# Nanobody substitutions against a DUF4878 domain-containing protein

The target is the DUF4878 domain-containing protein from Geodermatophilus aquaeductus.

Target sequence: MVLVTAGVAAWLTFTDAHRSPRAVAEAFLTANERHDWAASWELLCRSEQLRHESFAMWSDVQDLRVEIRSPALEGETVTVEDVRPNERSARPSYVIDLEHDLGSAVYFDTLLVVEEDGEYRACGQP

Starting nanobody, numbered sequentially along the chain: EVQLVESGGGLVQAGGSLRLSCVASGIDVERNWMAWYRQPPGNERDWVATIAESVTLYADSVKGRFTVSRDNAKNTLYLQMNSLEPEDTATYYCWDMDEFIWGQGTLVTVSS

Folding the sequences together gives this model.
């Protein structure tokens, strides 16, 4: 008896591991919250990786942003509020609405998520 | 179009001083996070200094010797380099951290 179900299970597991736009956005936020720059680098789309040129440059920029902003951002939480198709793009992408809660203030911005080679990736602001 | 143009590089003896300028157009150096990087011959680019909002930050290797500043009326970023050492020999780049735009670089050679 050939176990075709084992092959199907592998496909479904593989598909789940390559995430939805929300899952990638949440992983990217979590990596950045923990200052895990290697993890957030691996979640970047190729165009963002090229724009930063290298992991070393990405890490430098993130360390600098933390150093400059950390007193003002102490206690901040960032959550995914909404996931919307990007109506301005010819390629499959999503606008991720983010809520930043500092306790005393709340503000909103966005993150772009794109599909590359069957995986979703974080790709900067639209 | 955003453009950054560095100038002020040249040959200087160890212990000397040099001031680099970066004239910007298409952005406002007062509002943007601005940085100096350098690339020693045959090596990767290294961060030197950042000026952002009310903060200036320096790489350990240049602290106390280099000062980053800006003249907002001239839309110009400066790097004052004092007590130069041969290890400071590099091409120096101005970089806009918000727009991800580099200048073309200016060469500084420090002779012993």
């Amino acid at each position: 008896m050939v176990l075709v179900t084992a092959g199907v299970a592998a496909w479904l597991t593989f598909t789940d591991a390559h995430r939805s736009p929300r899952a990638v956005a949440e992983a990217f936020l979590t990596a950045n919250e923990r200052h895990d720059w290697a993890a957030s680098w691996e979640l970047l789309c190729r165009s963002e990786q090229l724009r930063h040129e290298s992991f070393a440059m990405w890490s430098d920029v993130q360390d600098l942003r933390v150093e400059i902003r950390s007193p003002a951002l102490e206690g901040e939480t960032v959550t995914v509020e909404d996931v919307r198709p990007n109506e301005r793009s010819a390629r499959p992408s999503y606008v991720i609405d983010l809520e930043h809660d500092l306790g005393s203030a709340v503000y909103f911005d966005t993150l772009l998520v794109v599909e590359e080679d069957g995986e979703y990736r974080a790709c900067g602001q639209p | 179009e955003v453009q950054l143009v560095e100038s002020g590089g040249g040959l200087v003896q160890a212990g000397g001083s040099l001031r680099l300028s970066c004239v910007a157009s298409g952005i406002d150096v007062e509002r943007n996070w601005m940085a100096w990087y350098r690339q020693p011959p045959g090596n990767e680019r290294d961060w030197v200094a950042t000026i952002a909002e009310s903060v200036t930050l320096y790489a350990d290797s240049v602290k106390g010797r280099f000062t980053v500043s800006r003249d907002n009326a001239k839309n110009t970023l400066y790097l004052q380099m004092n007590s130069l050492e041969p290890e400071d020999t590099a091409t120096y780049y101005c970089w806009d951290m918000d727009e991800f735009i580099w200048g073309q670089g200016t060469l500084v050679t420090v002779s012993s």

All structures and outcomes here come from computation, and none has been measured in the lab.

## W33P

The starting nanobody is our first reference. Its CDR1 residue W33, here replaced by proline, rests against the target's R65, I68 and R69.

Predicted affinity is essentially unchanged, so the reference stays. P33 reaches only the target's I68, which suggests that the tryptophan's wider contacts bring little net benefit.

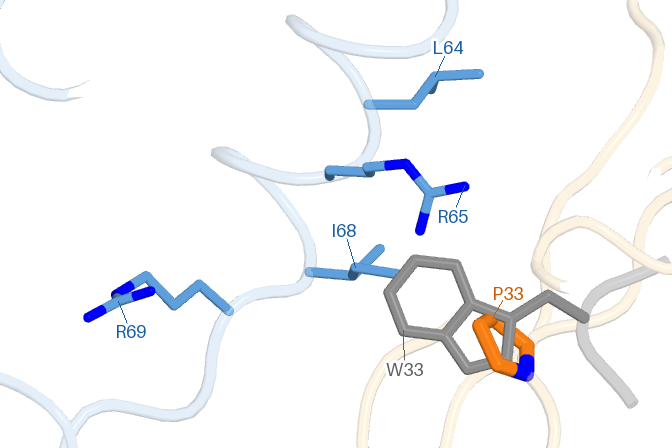
W33P beside target L64, R65, I68 and R69, with the old side chain in gray, the new one in orange and target residues in blue. In every panel, a dashed line is a polar contact in that particular model; the text counts only contacts that most of the models share.

## T50W

In CDR2, T50 just grazes the target's L64 and I68. This mutant puts tryptophan there.

Predicted affinity decreases sharply. No reliable binding pose emerges, possibly because the space next to the target helix cannot hold a double ring.

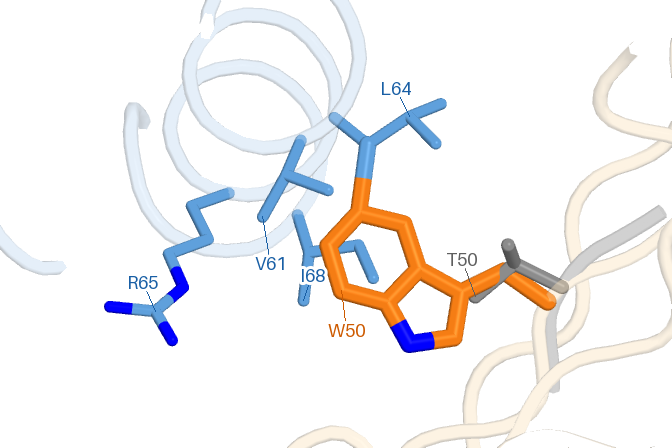
T50W with target V61, L64, R65 and I68.

## W95F/D98N

Both substitutions fall in CDR3, where W95 lies against the target's M57 and V61, and D98 brushes its R51.

Predicted affinity increases, and this mutant becomes the reference. F95 keeps the M57 contact, while N98 lightly touches target R51 and R65. The binder's F100 now reaches M57 and V61, and its E99 gains a backbone hydrogen bond to R51. A smaller ring at 95 may let the loop settle closer, though neither substitution is tested alone.

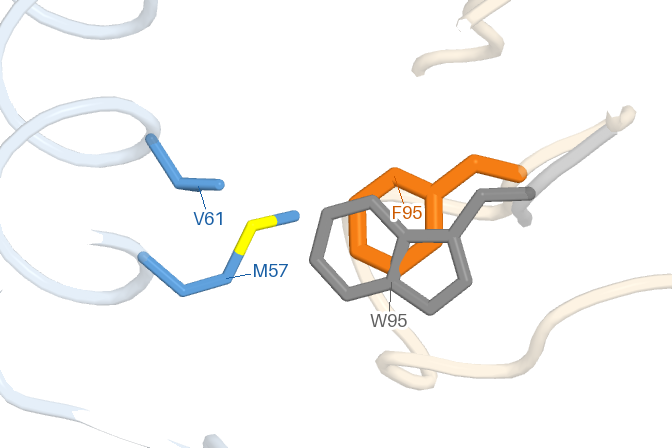
W95F with target M57 and V61.

## F95M/F100H

Two CDR3 phenylalanines change together. F95 sits on the target's M57, and F100 spans its R51, H52, M57 and V61.

The pair decreases predicted affinity. H100 stays against R51 and H52 and hydrogen-bonds to the latter, but M95 only skims V61. Neither residue now packs against M57, and the new polar bond probably cannot repay the lost hydrophobic contact.

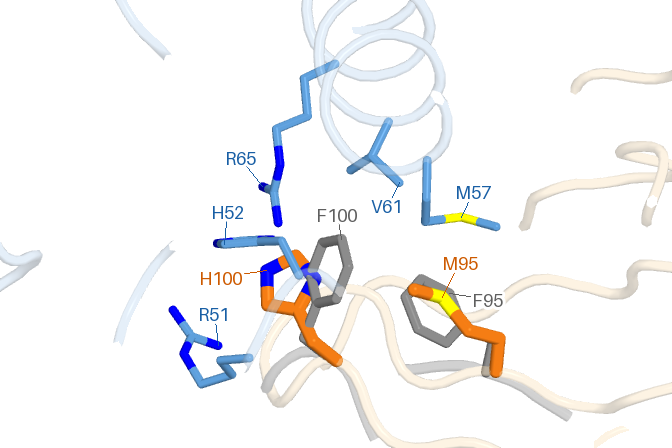
F95M/F100H with target R51, H52, M57, V61 and R65.

## R31K/F100W

R31 in CDR1, which has no lasting contact with the target, becomes lysine. F100, lying across target R51, H52, M57 and V61, becomes tryptophan.

An increase in predicted affinity makes this the new reference. K31 still makes no steady contact. W100 retains all four partners, adds target W58, and forms hydrogen bonds with the target's E53 and R51 backbone. The indole, with its broad face and NH donor, is the likelier source of the gain, although the pairing leaves that unproven.

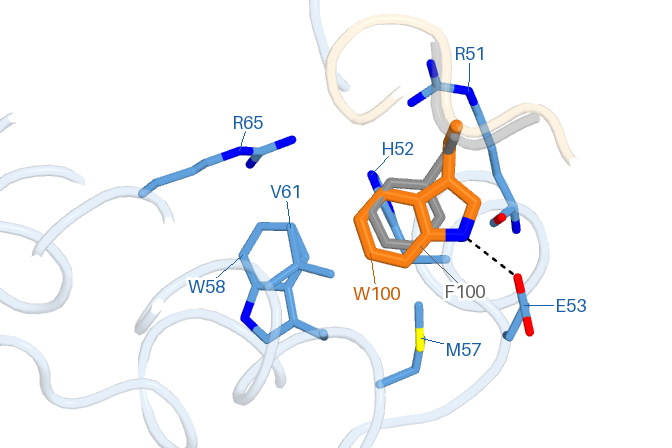
F100W with target R51, H52, E53, M57, W58, V61 and R65.

## L57Y

The CDR2 residue L57 leans on the target's E67 and I68. Here it becomes tyrosine.

Predicted affinity decreases. Y57 touches I68 and hydrogen-bonds to its backbone, but leaves E67. The binder's T50 gains contact with I68 while its A52 and V55 lose theirs, so the larger ring may disturb the way CDR2 cups that side chain.

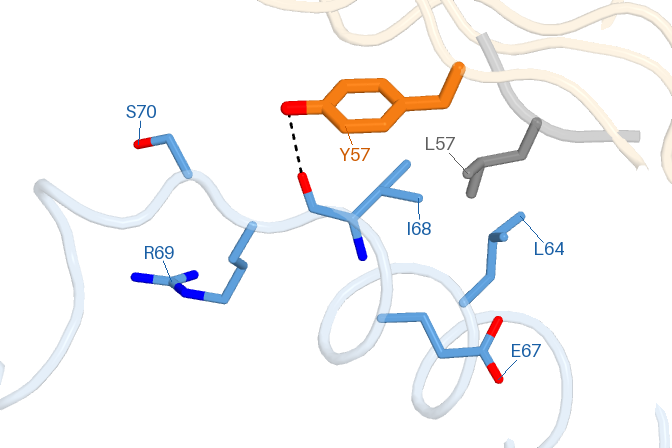
L57Y with target L64, E67, I68, R69 and S70.

## A52R/F95Y

A52 in CDR2 nestles against target I68, and F95 in CDR3 against target M57. They become arginine and tyrosine.

The result is a large decrease in predicted affinity, with no dependable pose to inspect. A long cation may fit poorly beside target I68 and R69, or a hydroxyl may be costly to bury against M57. The two effects cannot be separated.

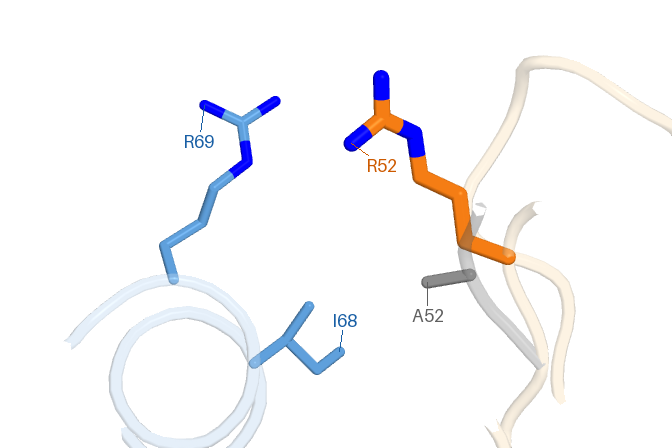
A52R laid onto the earlier design's pose, with target I68 and R69.

## F95D

This time the binder's F95 changes alone, exchanging its ring on target M57 for aspartate.

Predicted affinity decreases steeply, and the mutant cannot be placed on the target with confidence. A short carboxylate is probably a poor partner for methionine, since it offers little nonpolar surface and is expensive to strip of water.

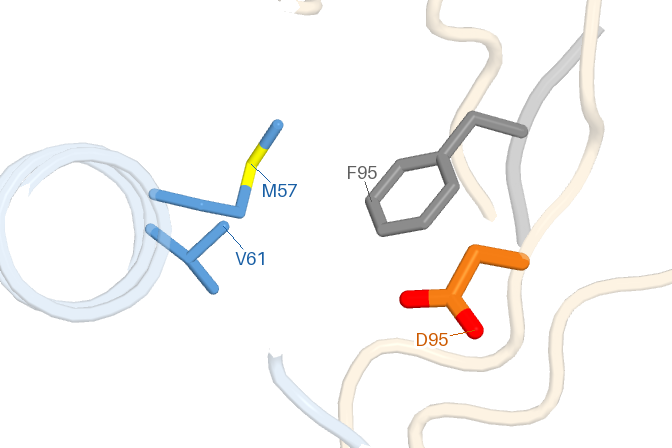
F95D with target M57 and V61.

## L57I

The binder's L57, in contact with target E67 and I68, is swapped for its isomer.

There is no appreciable change in predicted affinity, and the reference keeps leucine. I57 holds both contacts, consistent with similar size and hydrophobicity being enough here. The binder also gains T50 packing against I68 and an N98 backbone hydrogen bond to target R51, without evident benefit.

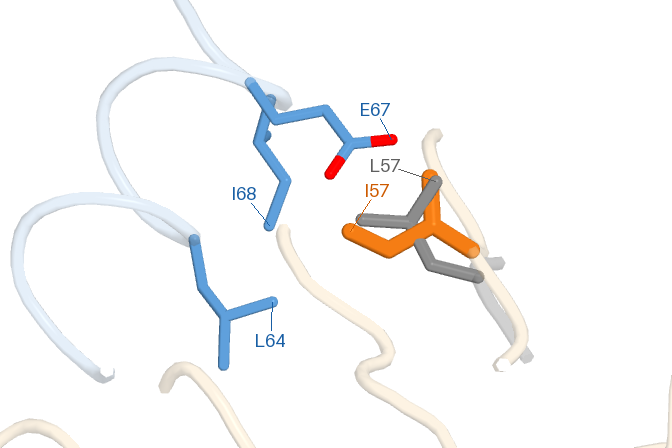
L57I with target L64, E67 and I68.

## L57E/N98P

Glutamate replaces L57 beside target E67 and I68. In CDR3, proline replaces N98, which only grazes target R51.

Together they decrease predicted affinity. E57 still touches I68 but brings its negative charge close to E67, and P98 makes slight contact with target R65. Binder T50 picks up I68, while a salt bridge between the binder's E53 and the target's R69 disappears. Charge repulsion is a plausible cause, though proline may also constrain the loop.

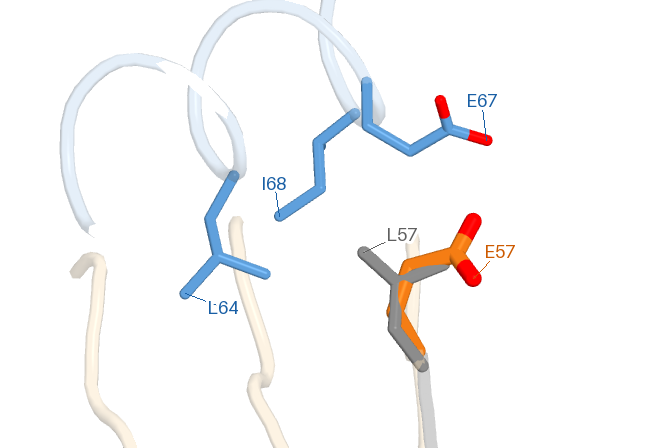
L57E with target L64, E67 and I68.

## L57K/F95M

Now lysine takes the place of L57 next to target E67 and I68, and methionine that of F95 on target M57.

Predicted affinity decreases. K57 forms a salt bridge with E67 but lets go of I68, as does binder A52, although binder T50 gains that contact. M95 hardly reaches M57. Thinner packing at either site could outweigh the charge pair.

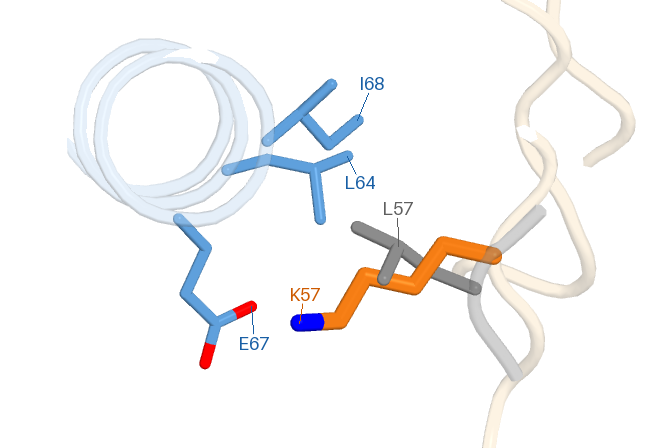
L57K with target L64, E67 and I68.

## E53D

The binder's own E53, in CDR2, makes a salt bridge with target R69. Aspartate shortens it by one carbon.

Predicted affinity holds about level, leaving the reference as it is. D53 has no persistent target contact, so the bridge appears to be worth little, as is common for ion pairs exposed to water.

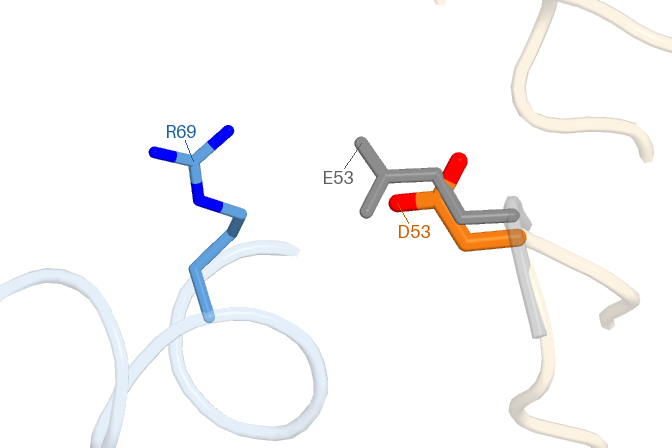
Binder E53D with target R69.

## M97R/N98R

Two CDR3 neighbours become arginine. M97 has a backbone hydrogen bond to target R65, and N98 a glancing contact with target R51.

This mutant shows a severe decrease in predicted affinity and yields no trustworthy pose. Repulsion is a reasonable guess, as two positive charges arrive near two target arginines.

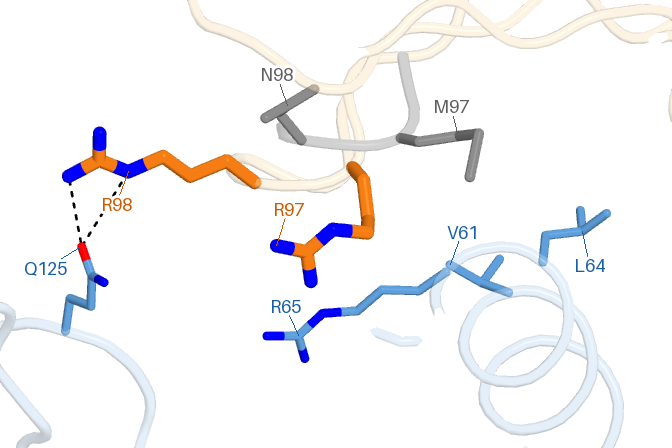
M97R/N98R with target V61, L64, R65 and Q125.

## W33P with the altered CDR3

Proline is tried at 33 again, now in a reference carrying R31K/W95F/D98N/F100W. W33 still lies against target R65, I68 and R69.

Here predicted affinity increases, and the mutant becomes the reference. P33 again touches only I68, and binder E53 loses its bridge to R69, but binder N98 gains a hydrogen bond to R65. Removing the bulky ring may free R65 to meet the altered CDR3, which could explain why a previously neutral substitution now helps.

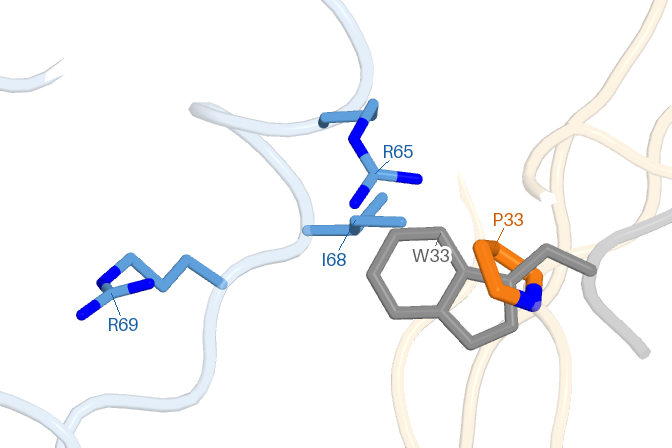
W33P with target R65, I68 and R69.

## T50F/L57R

In this reference, T50 sits against target I68, and L57 against both E67 and I68. The two CDR2 residues become phenylalanine and arginine.

A decrease in predicted affinity follows. F50 contacts target L64 and I68, while R57 only brushes E67 and forms no salt bridge. Losing the leucine's packing may cost more than the ring adds, though crowding at 50 is also possible.

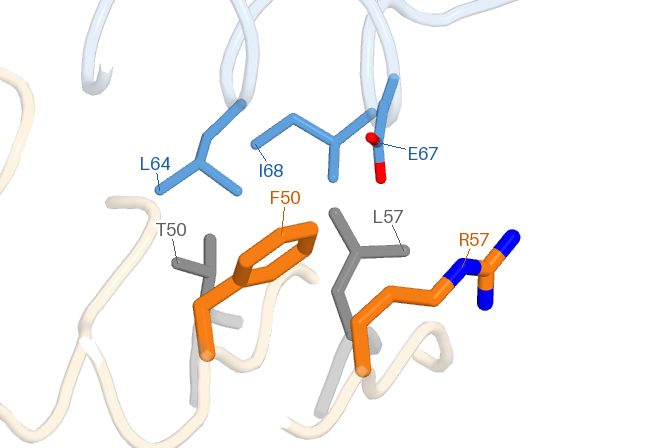
T50F/L57R with target L64, E67 and I68.

## W100N

The binder's W100 covers target R51, H52, M57 and V61, with hydrogen bonds to the target's E53 and R51 backbone. Asparagine replaces it.

Predicted affinity decreases greatly. N100 keeps only H52 and hydrogen-bonds to target R65. Binder R45, M97 and W102 find new contacts, but L57 loses target I68, F95 loses M57, and N98 loses its bond to R65. Such widespread shifts suggest that the tryptophan positions much of the interface.

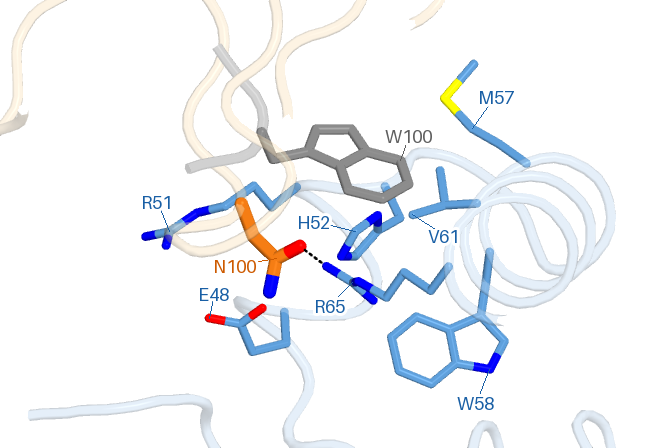
W100N with target E48, R51, H52, M57, W58, V61 and R65.

## R31K/W33P/W95F/D98N/F100W

The best design carries these five substitutions. Its predicted affinity is far higher than the starting nanobody's, and its interface is modelled with confidence.

Final sequence: EVQLVESGGGLVQAGGSLRLSCVASGIDVEKNPMAWYRQPPGNERDWVATIAESVTLYADSVKGRFTVSRDNAKNTLYLQMNSLEPEDTATYYCFDMNEWIWGQGTLVTVSS

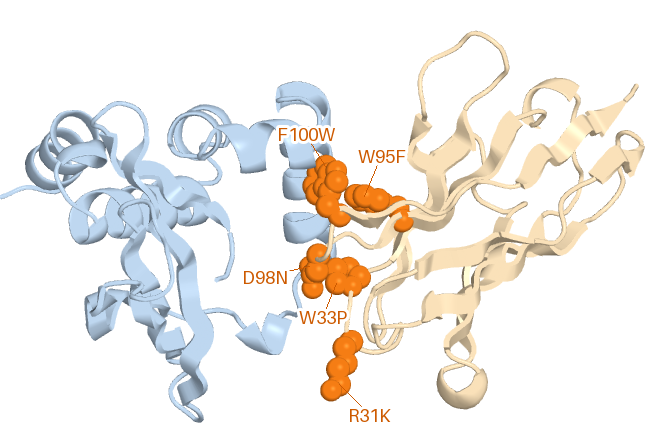
The final complex, with the target in pale blue, the binder in pale orange and side chains that differ from the start as orange spheres.

## What this target wants from a binder

The predictions favor covering the target's helical hydrophobic strip of M57, V61, L64 and I68, with hydrogen bonds to nearby R51, E53 and R65. At the M57 end, binder position 100 does best with a large aromatic, with tryptophan leading those tried. Position 95 carries phenylalanine in the best designs: aspartate is strongly disfavored, and methionine and tyrosine appear only in pairs that lower predicted affinity. Binder M97 and the framework's Y37, W47 and W102 supply further packing, while N98 bonds to target R65.

At the other end, the binder's P33, T50, A52, V55 and L57 surround target I68. The predictions favor compact side chains here, with leucine or isoleucine at 57, and proline at 33 helps only alongside the other retained substitutions.

They argue against bulky rings at 50 and 57. Mutants with charges at 52 or 57, or arginines at 97 and 98, also fare poorly, though each has two substitutions. Throughout, a new hydrogen bond or salt bridge tends not to raise predicted affinity when it comes at the expense of packing against the target's M57 or I68.